# Changing a nanobody against a SelT/SelW/SelH family protein

The starting design is a nanobody set against a helical patch of its target, a SelT/SelW/SelH family protein from an unclassified Psychrilyobacter. All structures and outcomes here are computed predictions, plausible but untested by experiment.

Target: MKPVLSIEFCISCGYEKRALTLMETFVRLYKNDVSSFNLIPSSGGAFEIKFEDLLIFSKRSEDRFPITEELLRTLDEKIRDKK

Starting binder: QVQLQESGGGSVQAGGSLKLSCAASGRSIKFLSIGWFRQAPGQDREFVATINIFGDTDYADSVKGRFTISRDNAKNTGYLQMNSLKPEDTAVYYCAAGGVDAGSDPGDWDYWGQGTQVTVSS

Predicted starting complex, target first:
Amino acid sequence: MKPVLSIEFCISCGYEKRALTLMETFVRLYKNDVSSFNLIPSSGGAFEIKFEDLLIFSKRSEDRFPITEELLRTLDEKIRDKK
Amino acid sequence: QVQLQESGGGSVQAGGSLKLSCAASGRSIKFLSIGWFRQAPGQDREFVATINIFGDTDYADSVKGRFTISRDNAKNTGYLQMNSLKPEDTAVYYCAAGGVDAGSDPGDWDYWGQGTQVTVSS
């Protein structure tokens, strides 16, 4: 079964553009490797990225937005490990 | 930590062709945009072409139709095919690498090569 990739983002903080831009990158790169792409409205400054049950980036933990290149390298490793 | 090394520069007559290479080392360019810029004496560094991580390309109007940017991620190398060269194309050509959103502004780019001279004589 192909994995799920999700972005949980604070809607009241105005993070929707960041989330949509990042999700576009995910879809363009991984459309054949992932079963679904989920955008999850949230609160409290969230910007949390999960691959299946694995939290691969947490703004709550890092107190910053992810660097897209670094995130993609991590995700590429996880996708390769599942194959 | 990406190091970029340009090659393929040189002298050519107007109407000729050159192919520049940009060999990357340190890490894969798979998730980096590649750009080519050029600088003639006494001028600012000028945008030439970009290719992003998806393969989307963009070109300066002055080179459109004559230059083709490409990449080979397996060889960790970017390329600039330059056809129908004009004396106005004479410059030092720089390879650059940057994030997904890097565009025509030199300030968008994180990694730069040393440059390779291209000279086009009439």

Numbering runs sequentially along each chain, without an antibody scheme. In the binder's CDR1 loop, R27 forms a salt bridge with target E69 and rests against the like-charged R73, which S28 hydrogen-bonds through the backbone. Binder K30 pairs with target D76, F31 lies against L29, L72, R73 and D76, and L32 touches E69. In CDR2, F54 covers target T25, R28 and L29, while D56 pairs with R28.

Each trial changes the binder and is compared with the parent, the best design so far.

## Trial 1

Q: D56 pairs with target R28, while G99 in CDR3 has no steady contact. Is D56->E/G99->D beneficial, detrimental or neutral?

A: Beneficial, by prediction, and this becomes the parent. E56 keeps the salt bridge. D99 hydrogen-bonds to the backbone of target T68 and E69, and both D99 and V100 now lean on T68. Anchoring CDR3 plausibly helps, though E56 may contribute.

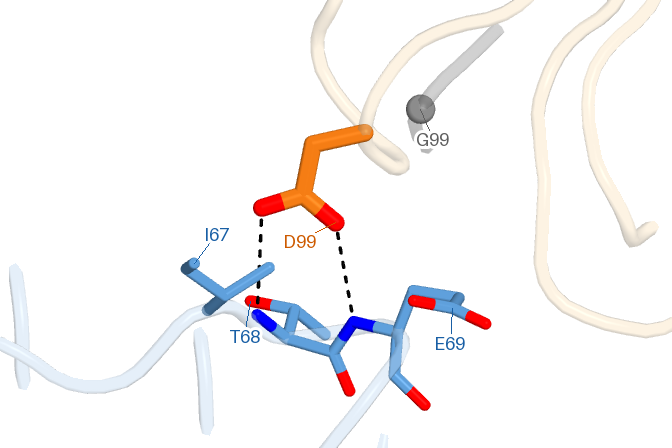
G99->D beside target I67, T68 and E69, with the old side chain gray, the new one orange and target residues blue. The close-ups each come from a single predicted structure, whose polar contacts are dashed; the text counts only contacts that most of the models share.

## Trial 2

Q: K30 now only grazes target D76, E56 pairs with R28, and V100 touches T68. Is K30->E/E56->S/V100->Y an upgrade?

A: No, a large predicted downgrade, so the parent stays. The variant has no reliable placement. Serine cannot form the salt bridge, and E30 may repel target D76.

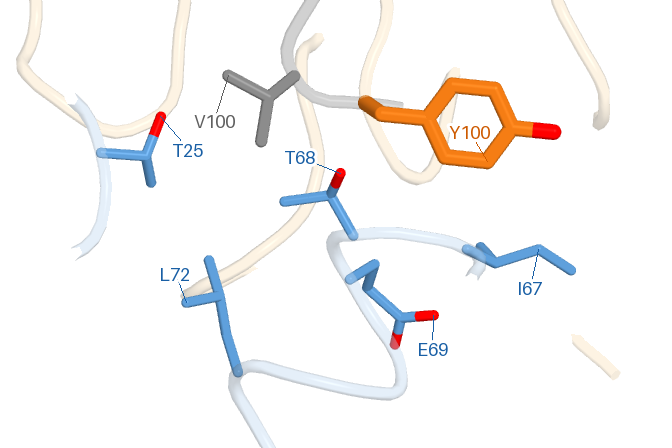
V100->Y near target T68, E69 and L72, overlaid on the parent's pose.

## Trial 3

Q: R27 pairs with target E69, D99 holds the T68 and E69 backbone, and V100 touches T68. With R27->F/D99->W/V100->G, would the binder hold more firmly?

A: No, far less firmly in the prediction, and its position becomes uncertain. Aromatic rings probably cannot replace the charged partners on this side of the site.

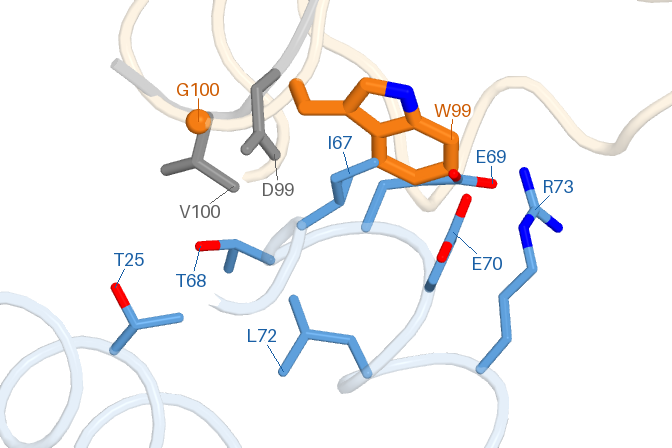
D99->W/V100->G near target I67, T68 and E69, overlaid on the parent's pose.

## Trial 4

Q: K30 brushes target D76, and F31 lies against E69, L72, R73 and D76. Can K30->Y/F31->R out-bind the parent?

A: No, it is predicted to tie, and the parent stays. Binder Y30 rests on target D76 and hydrogen-bonds to it. R31 forms a salt bridge with D76 while touching L29, E69 and L72. The polar gains may just offset losing the phenyl ring.

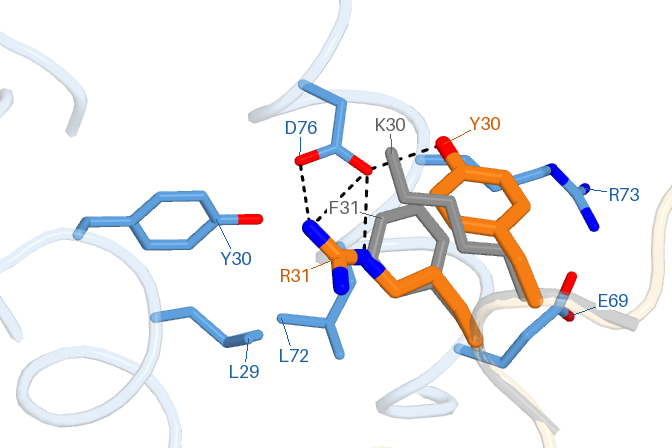
K30->Y/F31->R near target L29, L72 and D76.

## Trial 5

Q: R27 pairs with target E69 beside R73, K30 grazes D76, and F31 covers E69, L72, R73 and D76. Is R27->K/K30->Y/F31->R a gain, a loss or a wash?

A: A predicted gain, and the new parent. Y30 and R31 again engage target D76, with R31 lying along L29, L72 and R73. K27 keeps arginine's contacts, and S28 adds a hydrogen bond to R73. Only R27->K separates this from trial 4, so it tips the balance here, perhaps because lysine fits more easily beside target R73.

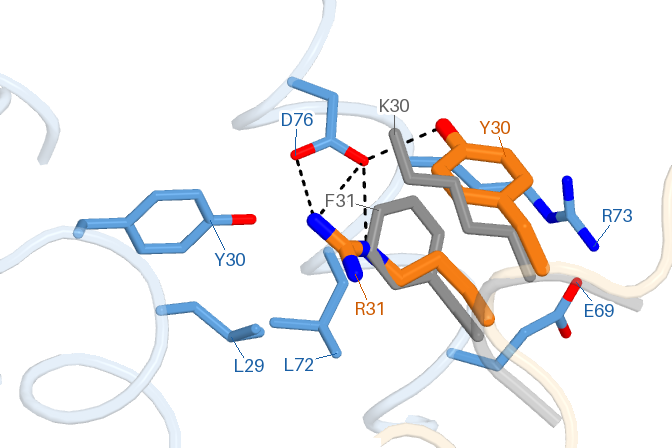
K30->Y/F31->R near target L72, R73 and D76.

## Trial 6

Q: R31 pairs with target D76 and touches L29, L72 and R73, while L32 meets E69. Is binding better after R31->K/L32->I, or not?

A: Not better: it is predicted to be much worse. K31 keeps the salt bridge but loses target L29, and I32 still touches E69. Charge alone may be insufficient at 31, or isoleucine's branching near the backbone may suit the loop poorly.

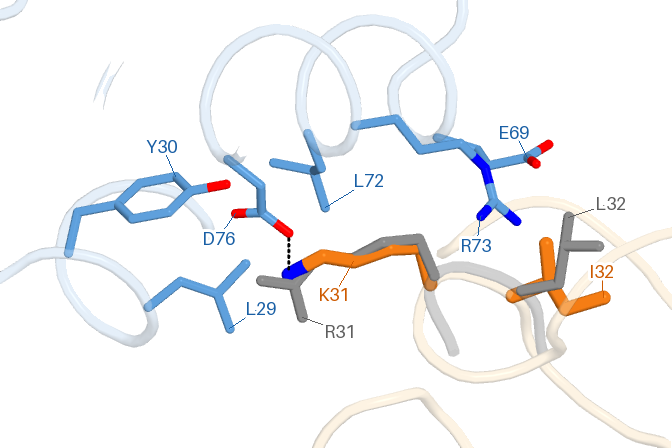
R31->K/L32->I near target L29, E69 and D76.

## Trial 7

Q: F54 covers target T25, R28 and L29, and D99 holds the T68 and E69 backbone. Which label fits F54->W/D99->A: beneficial, detrimental or neutral?

A: Strongly detrimental, as modelled. W54 touches the same residues, but A99 has no lasting contact. V100 leaves target T68, R31 leaves R73, and S28 loses its added hydrogen bond. Removing the CDR3 anchor, or adding bulk at 54, may shift the whole binder.

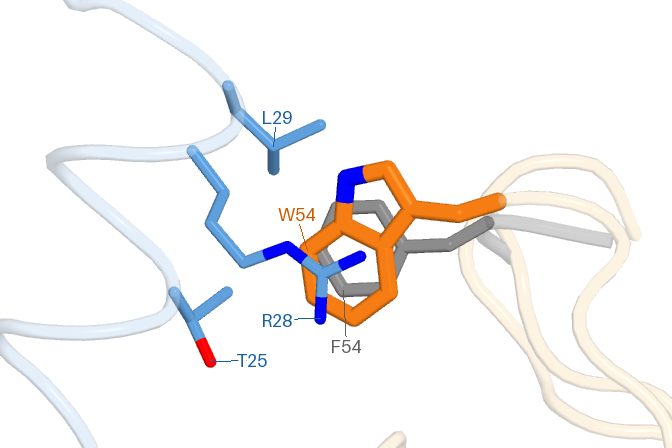
F54->W against target T25, R28 and L29.

## Trial 8

Q: R31 reaches target D76, F54 covers T25, R28 and L29, and E56 pairs with R28. Is R31->N/F54->M/E56->D an upgrade?

A: No, a steep predicted downgrade, with no dependable pose. Aspartate at 56 paired with target R28 in the starting design, so the short, neutral N31 and the missing ring at 54 are likelier causes.

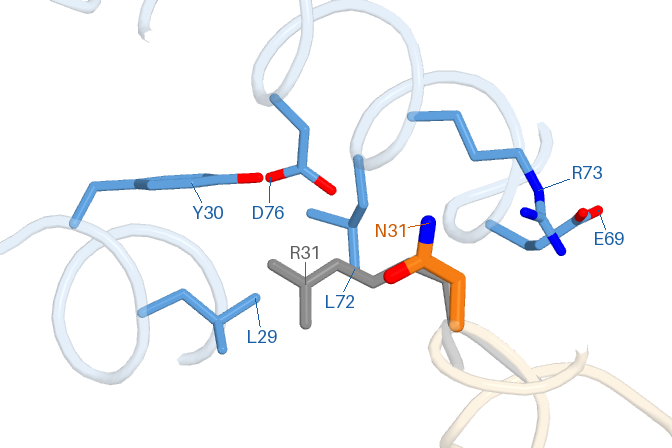
R31->N near target L29, L72 and D76, overlaid on the parent's pose.

## Trial 9

Q: I53 skims target L29 and L72, F54 covers T25, R28 and L29, and V100 touches T68. Would I53->N/F54->D/V100->Y give a firmer hold?

A: No, a far looser one is expected, and the binder cannot be placed with confidence. Polar residues at 53 and 54 probably make poor cover for the target's leucines, and Y100 may be too bulky.

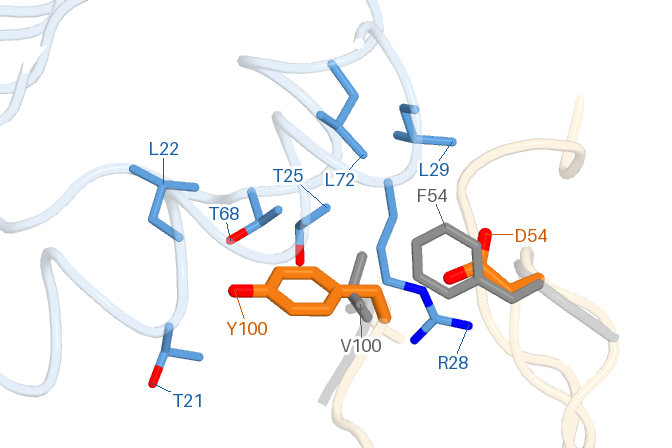
F54->D/V100->Y near target T25, R28, L29 and T68, overlaid on the parent's pose.

## Trial 10

Q: Binder I29 just reaches target R73, and L32 touches E69. Can I29->F/L32->V out-bind the parent?

A: No, it is predicted to fall far short. F29 makes no steady contact, and V32 still meets E69. Such small differences in contact do not explain the drop.

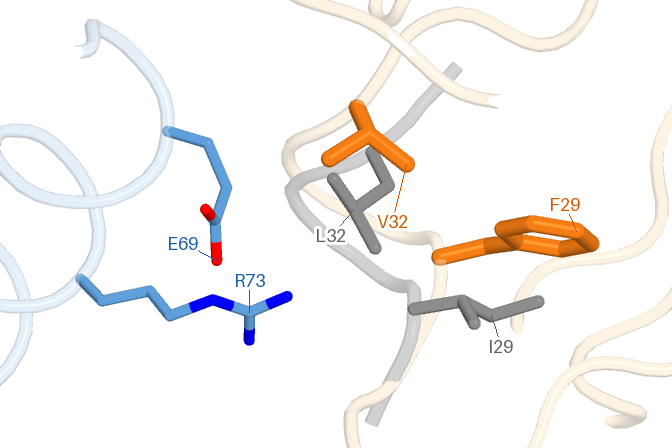
I29->F/L32->V near target E69 and R73.

## Trial 11

Q: S28 hydrogen-bonds to target R73, and L32 rests on E69. Is S28->G/L32->V a gain, a loss or a wash?

A: A large predicted loss. G28 keeps only the backbone bond to R73. V32 still touches E69, but K27 loses its salt bridge there. Glycine may loosen CDR1, although V32, shared with trial 10, is also suspect.

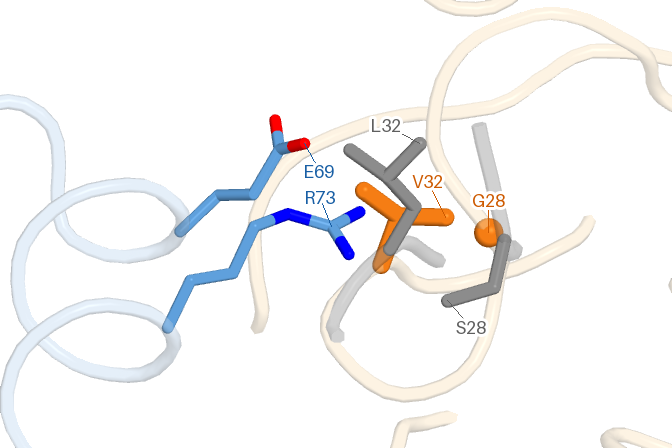
S28->G/L32->V near target E69 and R73.

## Trial 12

Q: F54 and E56 both engage target R28, and D99 holds the T68 and E69 backbone. Does F54->Q/E56->W/D99->M improve binding, or not?

A: It does not. Predicted binding is far worse, and the pose is unresolved. Removing an aromatic contact and both acidic anchors together probably leaves too little to orient the binder.

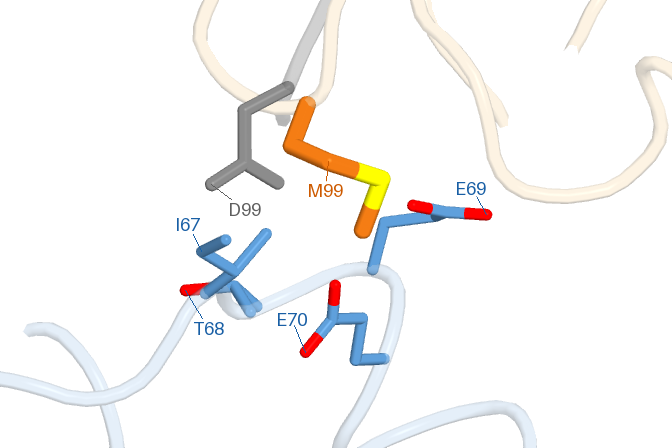
D99->M near target I67, T68 and E69, overlaid on the parent's pose.

## Trial 13

Q: L32 touches target E69, D99 bonds to the T68 and E69 backbone, and V100 leans on T68. Is L32->E/D99->H/V100->S beneficial, detrimental or neutral?

A: Very detrimental, by prediction. E32 gains a salt bridge with target R73 but sits near the like-charged E69. H99 touches and hydrogen-bonds to E69, S100 hardly reaches T68, and S28 loses a bond to R73. Repulsion and the weaker hold on T68 likely outweigh the new pairing.

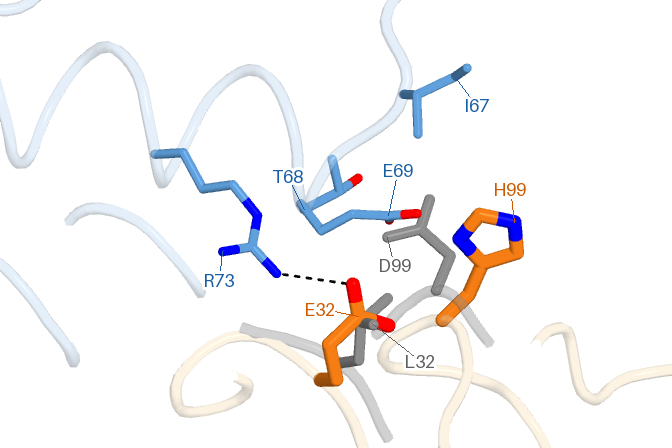
L32->E/D99->H near target T68, E69 and R73.

## Trial 14

Q: L32 rests on target E69, while I34, also in CDR1, has no steady target contact. Is L32->F/I34->L an upgrade?

A: Yes, a predicted upgrade, and it becomes the parent. F32 still rests on E69, and L34 stays out of contact. The ring may cover E69 more broadly, or L34 may support the loop from within; the trial cannot separate them.

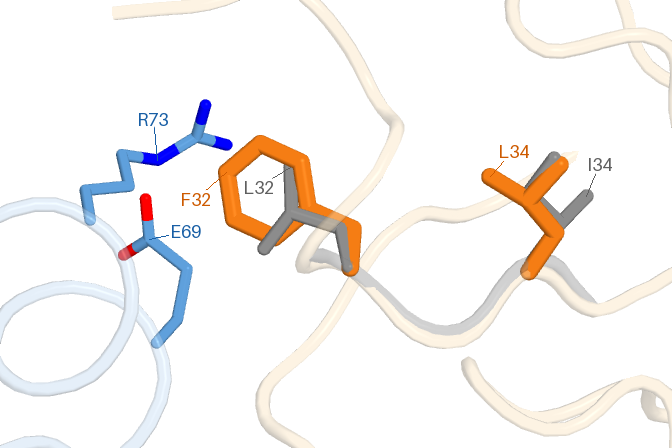
L32->F/I34->L with target E69 and R73.

## Trial 15

Q: K27 pairs with target E69, S28 bonds to R73, and F32 rests on E69. With K27->N/S28->D/F32->H, would the binder hold more firmly?

A: No, much less firmly, as computed. N27 loses the salt bridge and only grazes R73, and D28 keeps just the backbone bond. H32 touches E69 and hydrogen-bonds to R73, which apparently does not compensate.

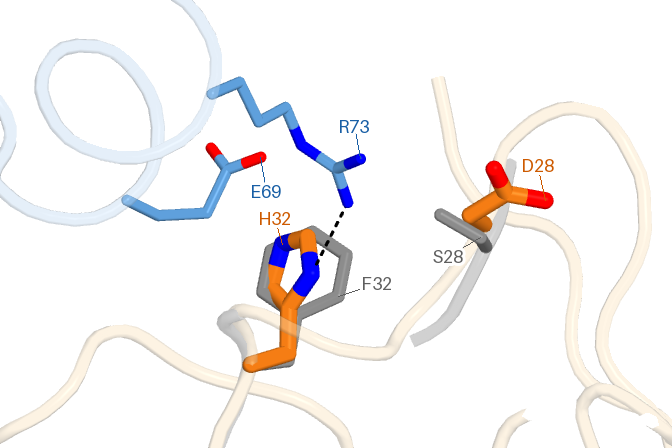
S28->D/F32->H near target E69 and R73.

## Trial 16

Q: R31 forms a salt bridge with target D76, and E56 forms one with R28. Can R31->N/E56->R out-bind the parent?

A: No, it falls well short in the prediction, with no trustworthy pose. Neither salt bridge is possible now, and R56 would probably repel target R28.

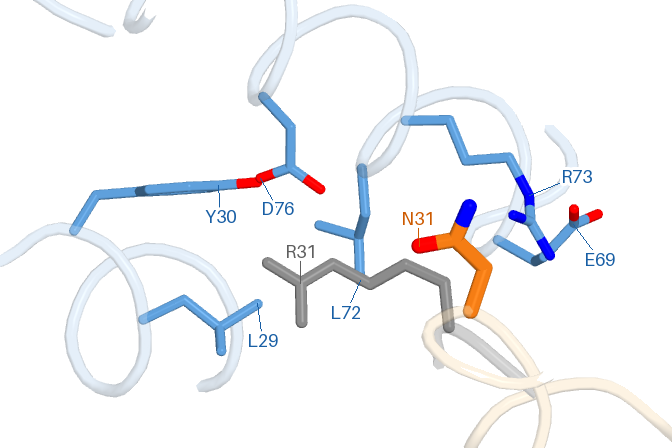
R31->N near target L72, R73 and D76, overlaid on the parent's pose.

## Trial 17

Q: Binder Y30 hydrogen-bonds to target D76, and R31 pairs with the same aspartate. Is Y30->F/R31->Q a gain, a loss or a wash?

A: A heavy predicted loss, and the placement is uncertain. Removing the hydroxyl and the positive charge likely leaves D76 without a good partner.

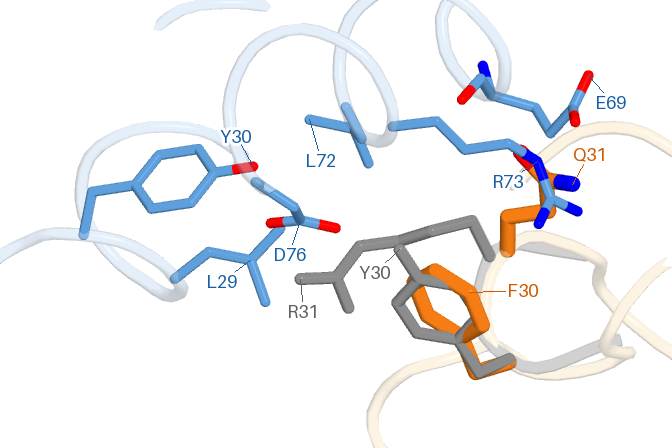
Y30->F/R31->Q near target L72, R73 and D76, overlaid on the parent's pose.

## What this target wants

The best design comes from trial 14 and carries R27->K/K30->Y/F31->R/L32->F/I34->L/D56->E/G99->D. It is predicted to bind far better than the start, with a confidently modelled interface.

Final binder: QVQLQESGGGSVQAGGSLKLSCAASGKSIYRFSLGWFRQAPGQDREFVATINIFGETDYADSVKGRFTISRDNAKNTGYLQMNSLKPEDTAVYYCAAGDVDAGSDPGDWDYWGQGTQVTVSS

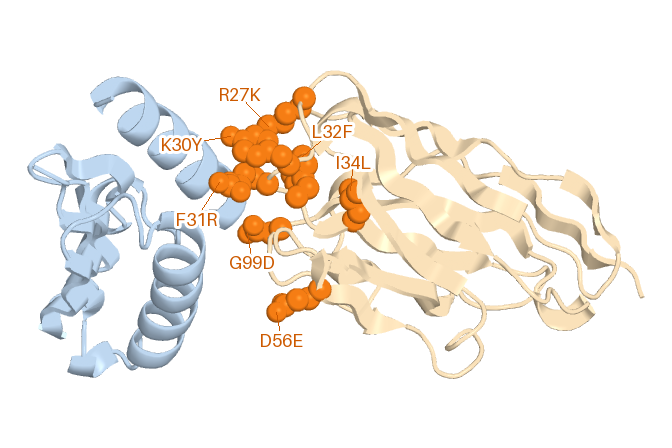
The final complex, with the target pale blue, the binder pale orange and side chains that differ from the start as orange spheres.

The predictions favor charged partners around a hydrophobic patch. In CDR1, that means lysine at 27 for target E69, serine at 28 for R73, and tyrosine at 30 with arginine at 31 for D76. The long R31 also covers target L29 and L72. Phenylalanine at 32 rests on E69 and is favored together with leucine at 34.

In CDR2, they favor hydrophobic I53 and F54 over target L29, with an acid at 56 facing R28. In CDR3, they favor aspartate at 99 for the T68 and E69 backbone, beside a compact valine at 100.

Because changes came in groups, the warnings are inferences. The predictions argue against short neutral residues at 31, valine, isoleucine or polar residues at 32, polar residues at 54, and giving up the acids at 56 and 99.